A nanobody against a DUF2513 domain-containing protein from Methanosarcinaceae

Target sequence: MNGEYIFDSRKWFLIELLSCLGKIRGITKLQKVVFLGQEELELPKLFQFDEYHYGPYSWDLSDILEDMIITGFVSEKIEYHDDGVIYTYSLANNALEEAGKIGVYIPEGKKHMLIKYSKLPMFAISEFVYQKFVHEGVTS

Starting nanobody: QVQLVESGGGLVQPGGRLRLSCAASGFTSGILLTQWYRQSPGTERELVAAIASPSGSTDYGDSVKGRFTISRDNAKTTVYLEMNSLKPEDTATYYCSAMTFLDSYWGRGTQVTVSS

In silico complex, binder last:
């Protein structure tokens, strides 16, 4: 199994994930949802998470997301507020059609928990990540 | 048999106080987040307060901040909502919700009515 499938697996995973979630608010929450998916839901470990002073972080995930925004597979919505800027990520229309044909990385039975994680407020999902990262000894 | 049982609701005058309790039983995995929601007829369910179990971190809805306090007992089996300076707008069914790594659970709710 050599070739393009190995290089594309992380992009296809993000297409499946964003199809499942609909939208997600901010790169930090996306990082935490993918971390919990890999470590608690036993999804394929496609992204390496390194220790960072705000918890585990995957630079590969950030780089892939940026590439998918630039190439038009991911939509980045920007909302300007008095207190700052909010970024929301979702599939672009073309990528959404492709997501309907791919169900390789996220089992149907795991989707409901990924959705619940994505809807948690930041302080709560951070608690879930902290408990999994520190208490369980999970590191990249 | 996982259960969440709310208690402590009732009828109270404006400016009064109540303490709601949410008793958790039958959980084999740790509760990471406990939340209180409320709902009046014809409205959407509204987050009132939340407490993260291990850390004790809390958050509150804007309409109750400064008047309500969420806390938990030393055994960490019961979560409380202390409601002070109650207003008619606080009239609702109050629901307890708990979340583990793998699922979320709801109680049946307890009625709070604030009227003169």
């Amino acid at each position: 199994m050599n070739g393009e499938y190995i290089f594309d697996s992380r992009k296809w995973f993000l297409i499946e994930l964003l199809s499942c979630l609909g939208k997600i608010r901010g790169i930090t929450k996306l990082q935490k949802v993918v971390f919990l998916g890999q470590e608690e839901l036993e999804l394929p470990k496609l992204f390496q998470f390194d220790e960072y002073h705000y918890g585990p972080y995957s630079w590969d995930l950030s780089d892939i997301l940026e590439d998918m925004i630039i190439t038009g597979f991911v939509s980045e919505k920007i909302e300007y507020h008095d207190d700052g800027v909010i970024y929301t990520y979702s599939l672009a229309n073309n990528a959404l059609e492709e997501a309907g044909k791919i169900g390789v990385y996220i089992p149907e039975g795991k989707k409901h928990m990924l959705i619940k994680y994505s809807k948690l407020p930041m302080f709560a999902i951070s608690e879930f990540v902290y408990q999994k990262f520190v208490h369980e000894g999970v590191t990249s | 048999q996982v259960q969440l049982v709310e208690s402590g609701g009732g009828l109270v005058q404006p400016g009064g106080r109540l303490r709601l309790s949410c008793a958790a039983s039958g959980f084999t995995s740790g509760i990471l987040l406990t939340q209180w929601y409320r709902q009046s007829p014809g409205t959407e369910r509204e987050l009132v307060a939340a407490i993260a179990s291990p850390s004790g971190s809390t958050d509150y809805g804007d309409s109750v901040k400064g008047r309500f306090t969420i806390s938990r007992d030393n055994a960490k089996t019961t979560v409380y909502l202390e409601m002070n300076s109650l207003k008619p707008e606080d009239t609702a069914t109050y629901y307890c919700s708990a979340m583990t790594f793998l699922d979320s659970y709801w109680g049946r709710g307890t009625q709070v009515t604030v009227s003169s």

The site centred on a helical stretch of the target carrying F123, A124, E127, F128, Q131 and K132. Beside it lay target E40, K116 and Y117, also in helices, and L120 in a loop. The nanobody's CDR1 and CDR2 covered the stretch from F123 to Q131, while CDR3 reached across F128 toward K116 and E40. Residues were numbered sequentially along each chain, not by an antibody scheme.

Every structure and outcome here came from prediction, and none was measured at the bench. In each round a script mutated the parent sequence, meaning the best nanobody so far, and the variant was compared with that parent.

Round 1 paired L33→S in CDR1 with D103→T in CDR3. L33 had rested against target F123 and A124, and D103 had formed a salt bridge with target K116. Predicted binding was greatly reduced, and the nanobody could not be placed with confidence. Losing either the hydrophobic contact or the charge pair could have been responsible.

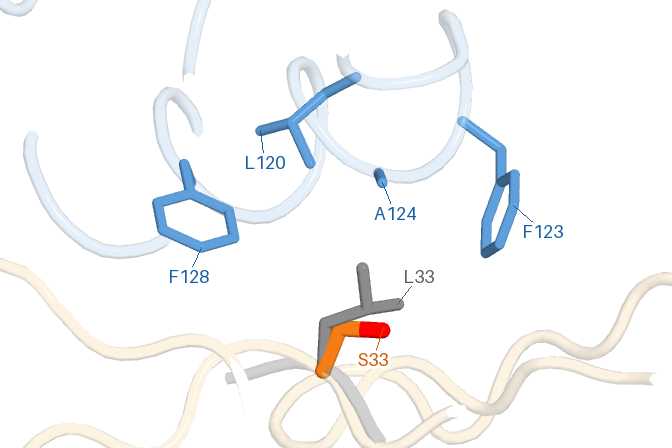
L33→S laid onto the parent's pose, with the old side chain in gray, the new one in orange, and target L120, F123, A124 and F128 in blue. Only one of the repeated predictions is pictured each time, with dashes for its possible hydrogen bonds; some don't hold up in repeat predictions, and the text doesn't count them.

Round 2 tried F101→K in CDR3. The phenylalanine had packed against target E40, F128 and K132, with its backbone hydrogen-bonded to target Y117. The mutation sharply reduced predicted binding and left no reliable pose. Although lysine might have paired with E40, it probably could not replace a flat ring against F128, and it brought a positive charge near K132.

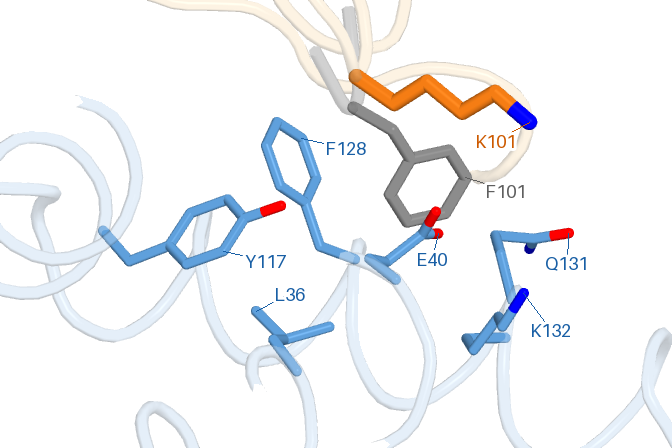
F101→K among target L36, E40, Y117, F128, Q131 and K132.

Round 3 combined F101→N with L102→R, replacing the same ring and a neighbouring leucine that had touched target E40. Predicted binding was again far lower, with no dependable complex to inspect. A small polar amide was likely a poor substitute for the ring, though the arginine may have contributed.

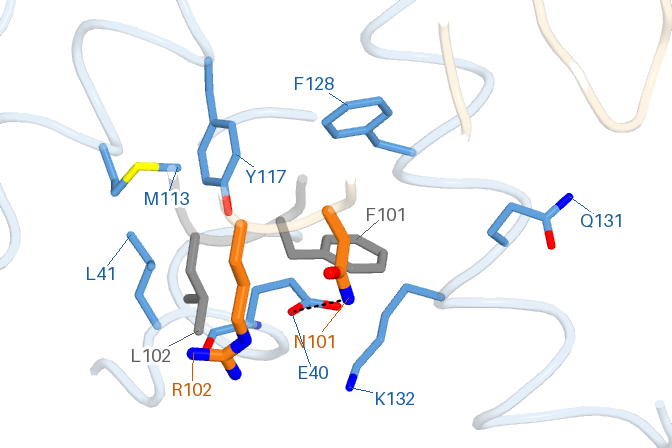
F101→N and L102→R near target E40, L41, M113, Y117, F128 and K132.

In round 4, F101→Y added a hydroxyl to the ring lying among target E40, F128 and K132. Predicted binding improved, and the variant became the parent sequence. Tyrosine kept the old contacts, reached target L36, and hydrogen-bonded to the backbone of target F128 and K132. Elsewhere, binder L33 gained contact with target F128 and binder S104 settled against target K116, while binder L102 lost touch with E40. The gain plausibly came from adding polar anchoring without giving up aromatic packing.

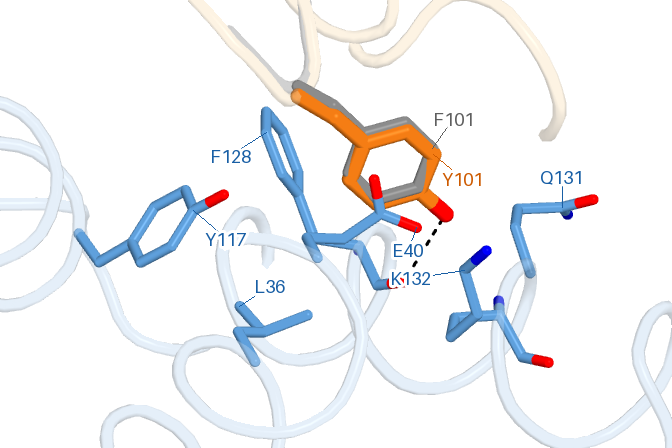
F101→Y with target L36, E40, Y117, F128, Q131 and K132.

Round 5 made Y101→A and S104→A, trimming away the tyrosine ring on target F128 and the serine hydroxyl that had bonded to target K116. A large reduction in predicted binding followed, and the pose became uncertain. The space left by the ring seemed the likelier cause, but the mutations were not tested apart.

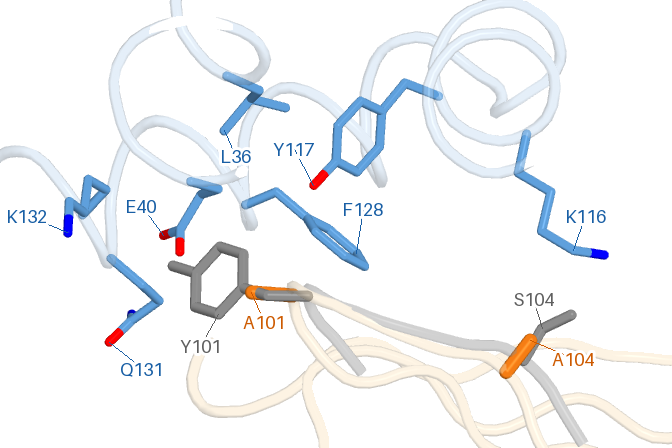
Y101→A and S104→A beside target L36, E40, K116, Y117, F128 and K132.

Round 6 brought together L33→G and Y101→W. L33 had contacted target F123, A124 and F128, while Y101 had supplied ring packing and hydrogen bonds to the target backbone. Predicted binding dropped steeply, and no trustworthy pose emerged. Tryptophan may have been too bulky, but glycine also removed a whole hydrophobic side chain, so neither could be judged alone.

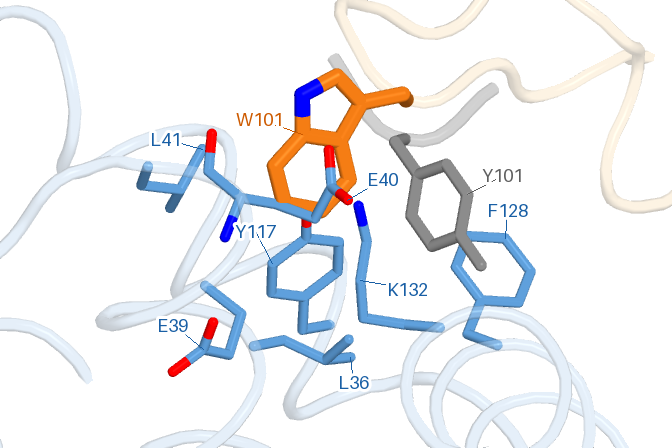
Y101→W laid onto the parent's pose, with target L36, E39, E40, L41, Y117, F128 and K132.

Round 7 tested L33→Q by itself, at the leucine facing target F123, A124 and F128. This was enough to reduce predicted binding greatly and leave the complex unresolved. Glutamine is close to leucine in size, which suggested that the trouble lay in putting a polar amide on a nonpolar patch.

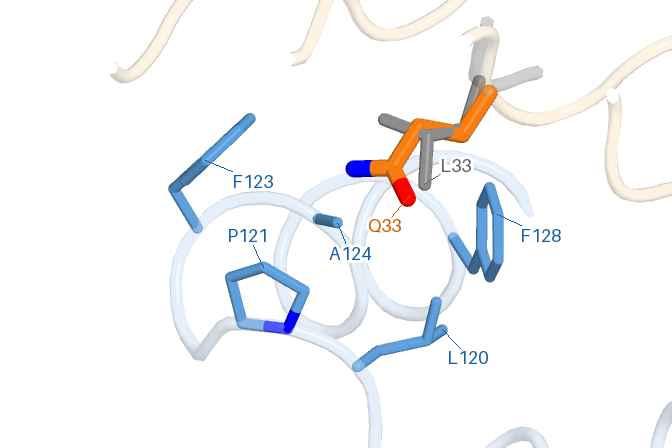
L33→Q facing target L120, P121, F123, A124 and F128.

Round 8 introduced M99→I in CDR3, where methionine had lain against target K116, Y117, L120 and F128. Predicted binding was strongly reduced, with no credible placement of the nanobody. Both side chains are hydrophobic, so a difference in fit was possible, but there were no new contacts to explain the result.

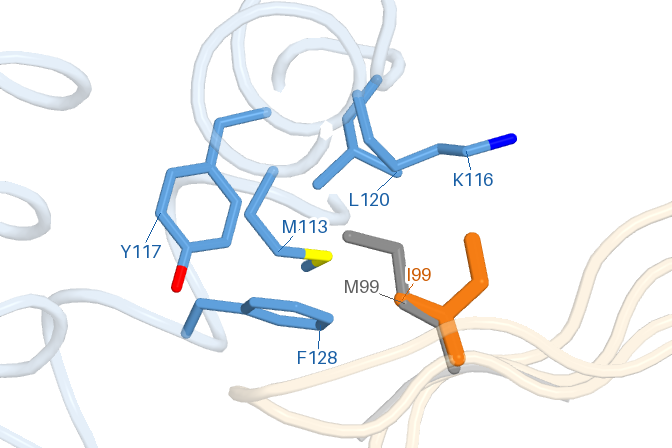
M99→I among target M113, K116, Y117, L120 and F128.

Round 9 joined L33→Y to S57→R in CDR2. Both original residues had touched target F123, and the leucine also met A124 and F128. Predicted binding was essentially unchanged, so the parent sequence stayed. Y33 retained the leucine's contacts and extended to target L120 and P121, while R57 remained on F123. The patch apparently had room for an aromatic ring, although the wider contact brought this pair no net benefit.

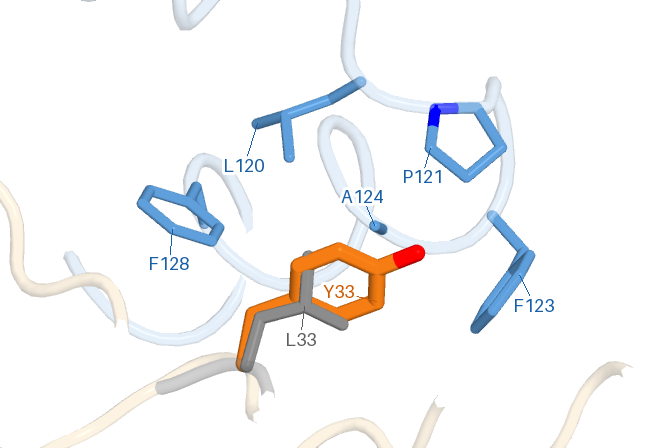
L33→Y with target L120, P121, F123, A124 and F128.

In round 10 the mutations were S55→K in CDR2 and T100→W in CDR3. S55 had hydrogen-bonded to target E127 through both backbone and side chain, whereas T100 had only grazed target M113 and F128. The pair reduced predicted binding severely and gave no reliable pose. Lysine, despite a charge complementary to E127, may have disrupted the close hydrogen bonding, or tryptophan may have crowded CDR3.

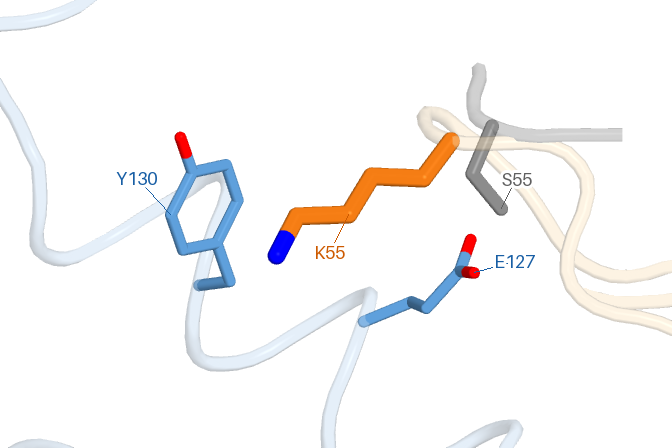
S55→K beside target E127 and Y130.

Round 11 made L32→H in CDR1, at a leucine that had leaned on target F128. Predicted binding was much reduced. Histidine nevertheless still touched F128, and binder M99 gained contact with target M113, so the contacts did not account for the loss. The more polar ring may simply have been a poorer partner for phenylalanine.

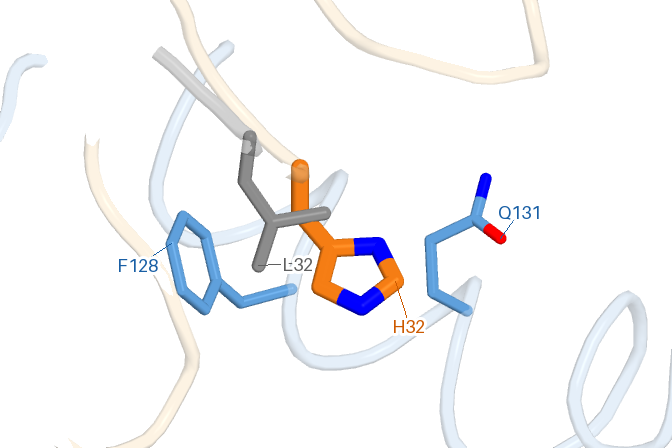
L32→H next to target F128 and Q131.

Round 12 combined P54→I in CDR2 with M99→L and S104→E in CDR3. P54 had touched target E127 and Q131, M99 had spanned target K116, Y117, L120 and F128, and S104 had hydrogen-bonded to K116. Predicted binding held about level, and the variant was set aside. I54 kept the proline's contacts and added a backbone hydrogen bond to E127, L99 traded Y117 for target M113, and E104 formed a salt bridge with K116. Gains and losses may have cancelled, or each may have been small.

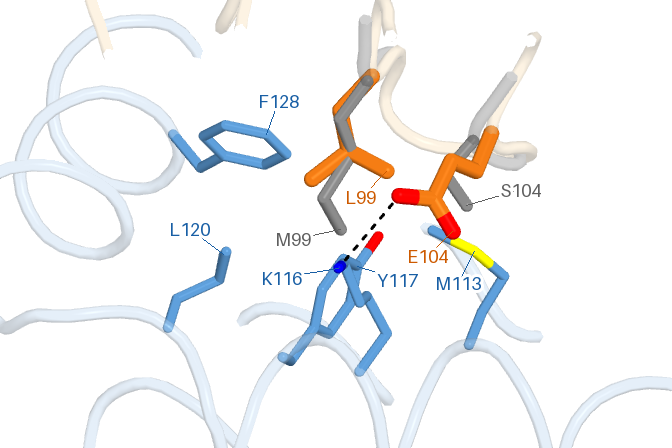
M99→L and S104→E near target M113, K116, Y117, L120 and F128.

Round 13 paired P54→F with S104→E, again replacing the proline on target E127 and Q131 and the serine on target K116. Together they improved predicted binding, and both entered the parent sequence. F54 lay against target Y130 and Q131 and made a backbone hydrogen bond to E127, plausibly using the amide hydrogen that proline lacks. E104 formed its salt bridge with K116, and binder M99 picked up target M113. Ring packing, the backbone bond and charge pairing could all have helped, and neither mutation could take sole credit.

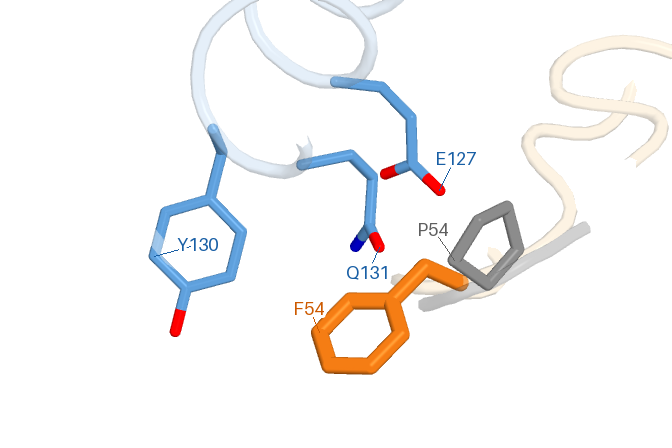
P54→F alongside target E127, Y130 and Q131.

Round 14 tried L32→V with T100→R. L32 had by then been contacting target F128 and Q131, while T100 only brushed target M113 and F128. Predicted binding was reduced. V32 touched target E127 and F128 but not Q131, R100 stayed marginal, and binder M99 lost its contact with M113. The shorter valine may have covered the helix less well, though an effect of the arginine could not be excluded.

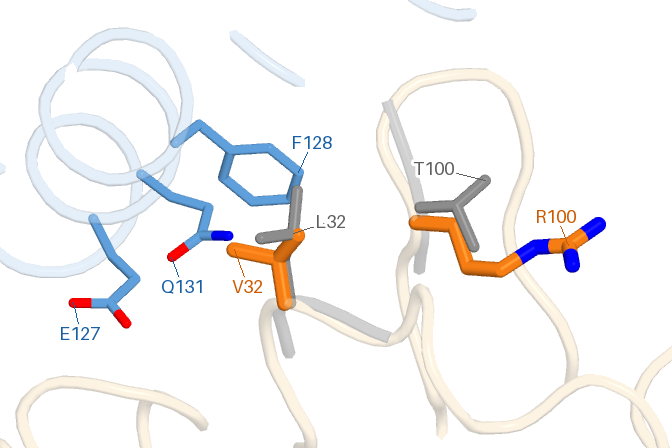
L32→V and T100→R with target E127, F128 and Q131.

Round 15 changed each CDR, with G30→P, S53→T and M99→V. G30 had made no lasting target contact, S53 had skimmed target E127, and M99 had packed against target M113, K116, Y117, L120 and F128. The result was improved predicted binding, and all three were carried forward. P30 and T53 were no more engaged than their predecessors, and V99 touched only K116 and F128. However, binder Q35 and framework Y37 now hydrogen-bonded to K116, and binder L102 returned to target E40. Valine may have opened room around the lysine, or proline may have steadied CDR1. Since the similar isoleucine had fared badly at position 99 in an earlier parent, valine's suitability might have depended on its smaller size or on the other mutations.

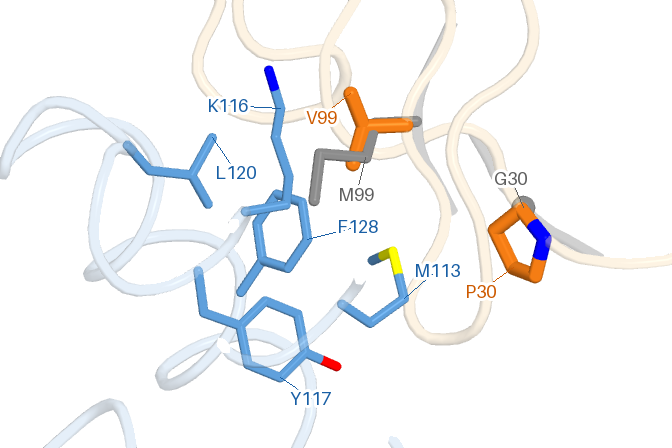
M99→V and G30→P, shown with target M113, K116, Y117, L120 and F128.

Round 16 combined T58→I in CDR2 with Y101→R. T58 had scarcely reached target F123, whereas Y101 had sat among target L36, E40, F128 and K132. Predicted binding fell far below the parent's, and no convincing pose remained. The result echoed lysine at position 101 and pointed to loss of the ring, although T58→I was not isolated.

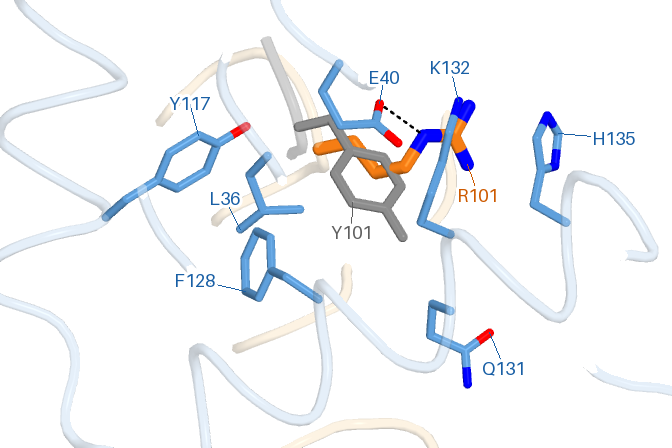
Y101→R among target L36, E40, Y117, F128, K132 and H135.

Round 17 made A50→F and F54→K in CDR2. A50 had been at the fringe of target F123, and F54 in this parent had rested on target E127 and Q131, with its backbone bonded to E127. Predicted binding was heavily reduced. F50 reached target P121, while K54 kept only Q131. Binder L32, A52 and L102 lost their contacts with target Q131, F123 and E40, respectively. Such scattered losses suggested that the nanobody had shifted, perhaps pushed by the bulk at position 50 or loosened at position 54.

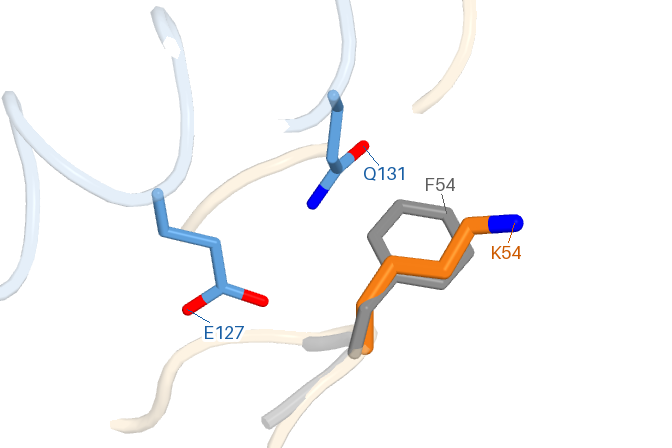
F54→K beside target E127 and Q131.

The best design overall came from round 15 and carried G30→P, S53→T, P54→F, M99→V, F101→Y and S104→E. Its predicted binding was greatly improved over the start, and its interface was modelled with confidence.

Final nanobody: QVQLVESGGGLVQPGGRLRLSCAASGFTSPILLTQWYRQSPGTERELVAAIATFSGSTDYGDSVKGRFTISRDNAKTTVYLEMNSLKPEDTATYYCSAVTYLDEYWGRGTQVTVSS

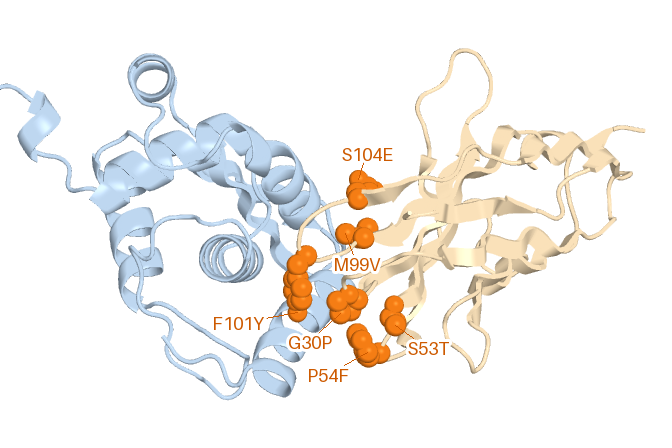
The whole final complex, with the target in pale blue, the nanobody in pale orange, and side chains that differ from the start as orange spheres.

The predictions favored a binder that surrounded target F128 with hydrophobic and aromatic side chains. Tyrosine at binder position 101 had the clearest support, as the only mutation to improve predicted binding alone, and it combined ring packing with hydrogen bonds to the target backbone. Leucine suited binder positions 32 and 33, with tyrosine tolerated at 33 in a paired change. Position 99 ended as a small hydrophobic residue, but similar side chains there could not be assumed interchangeable.

Around that core, the favored design met target E127 with binder S55 and the backbone of an aromatic residue at 54, and covered target F123 with binder A52, S57 and D59. It offered target K116 an acidic partner in binder E104 and hydrogen bonds from Q35 and Y37, while binder D103 bonded to target H112. The predictions argued against small or positively charged replacements at 101, and against glutamine at 33 or histidine at 32. Less certainly, because these came only in pairs, they also disfavored shrinking 32 or 33, lysine at 54 or 55, tryptophan at 101, and bulky side chains at 50 or 100.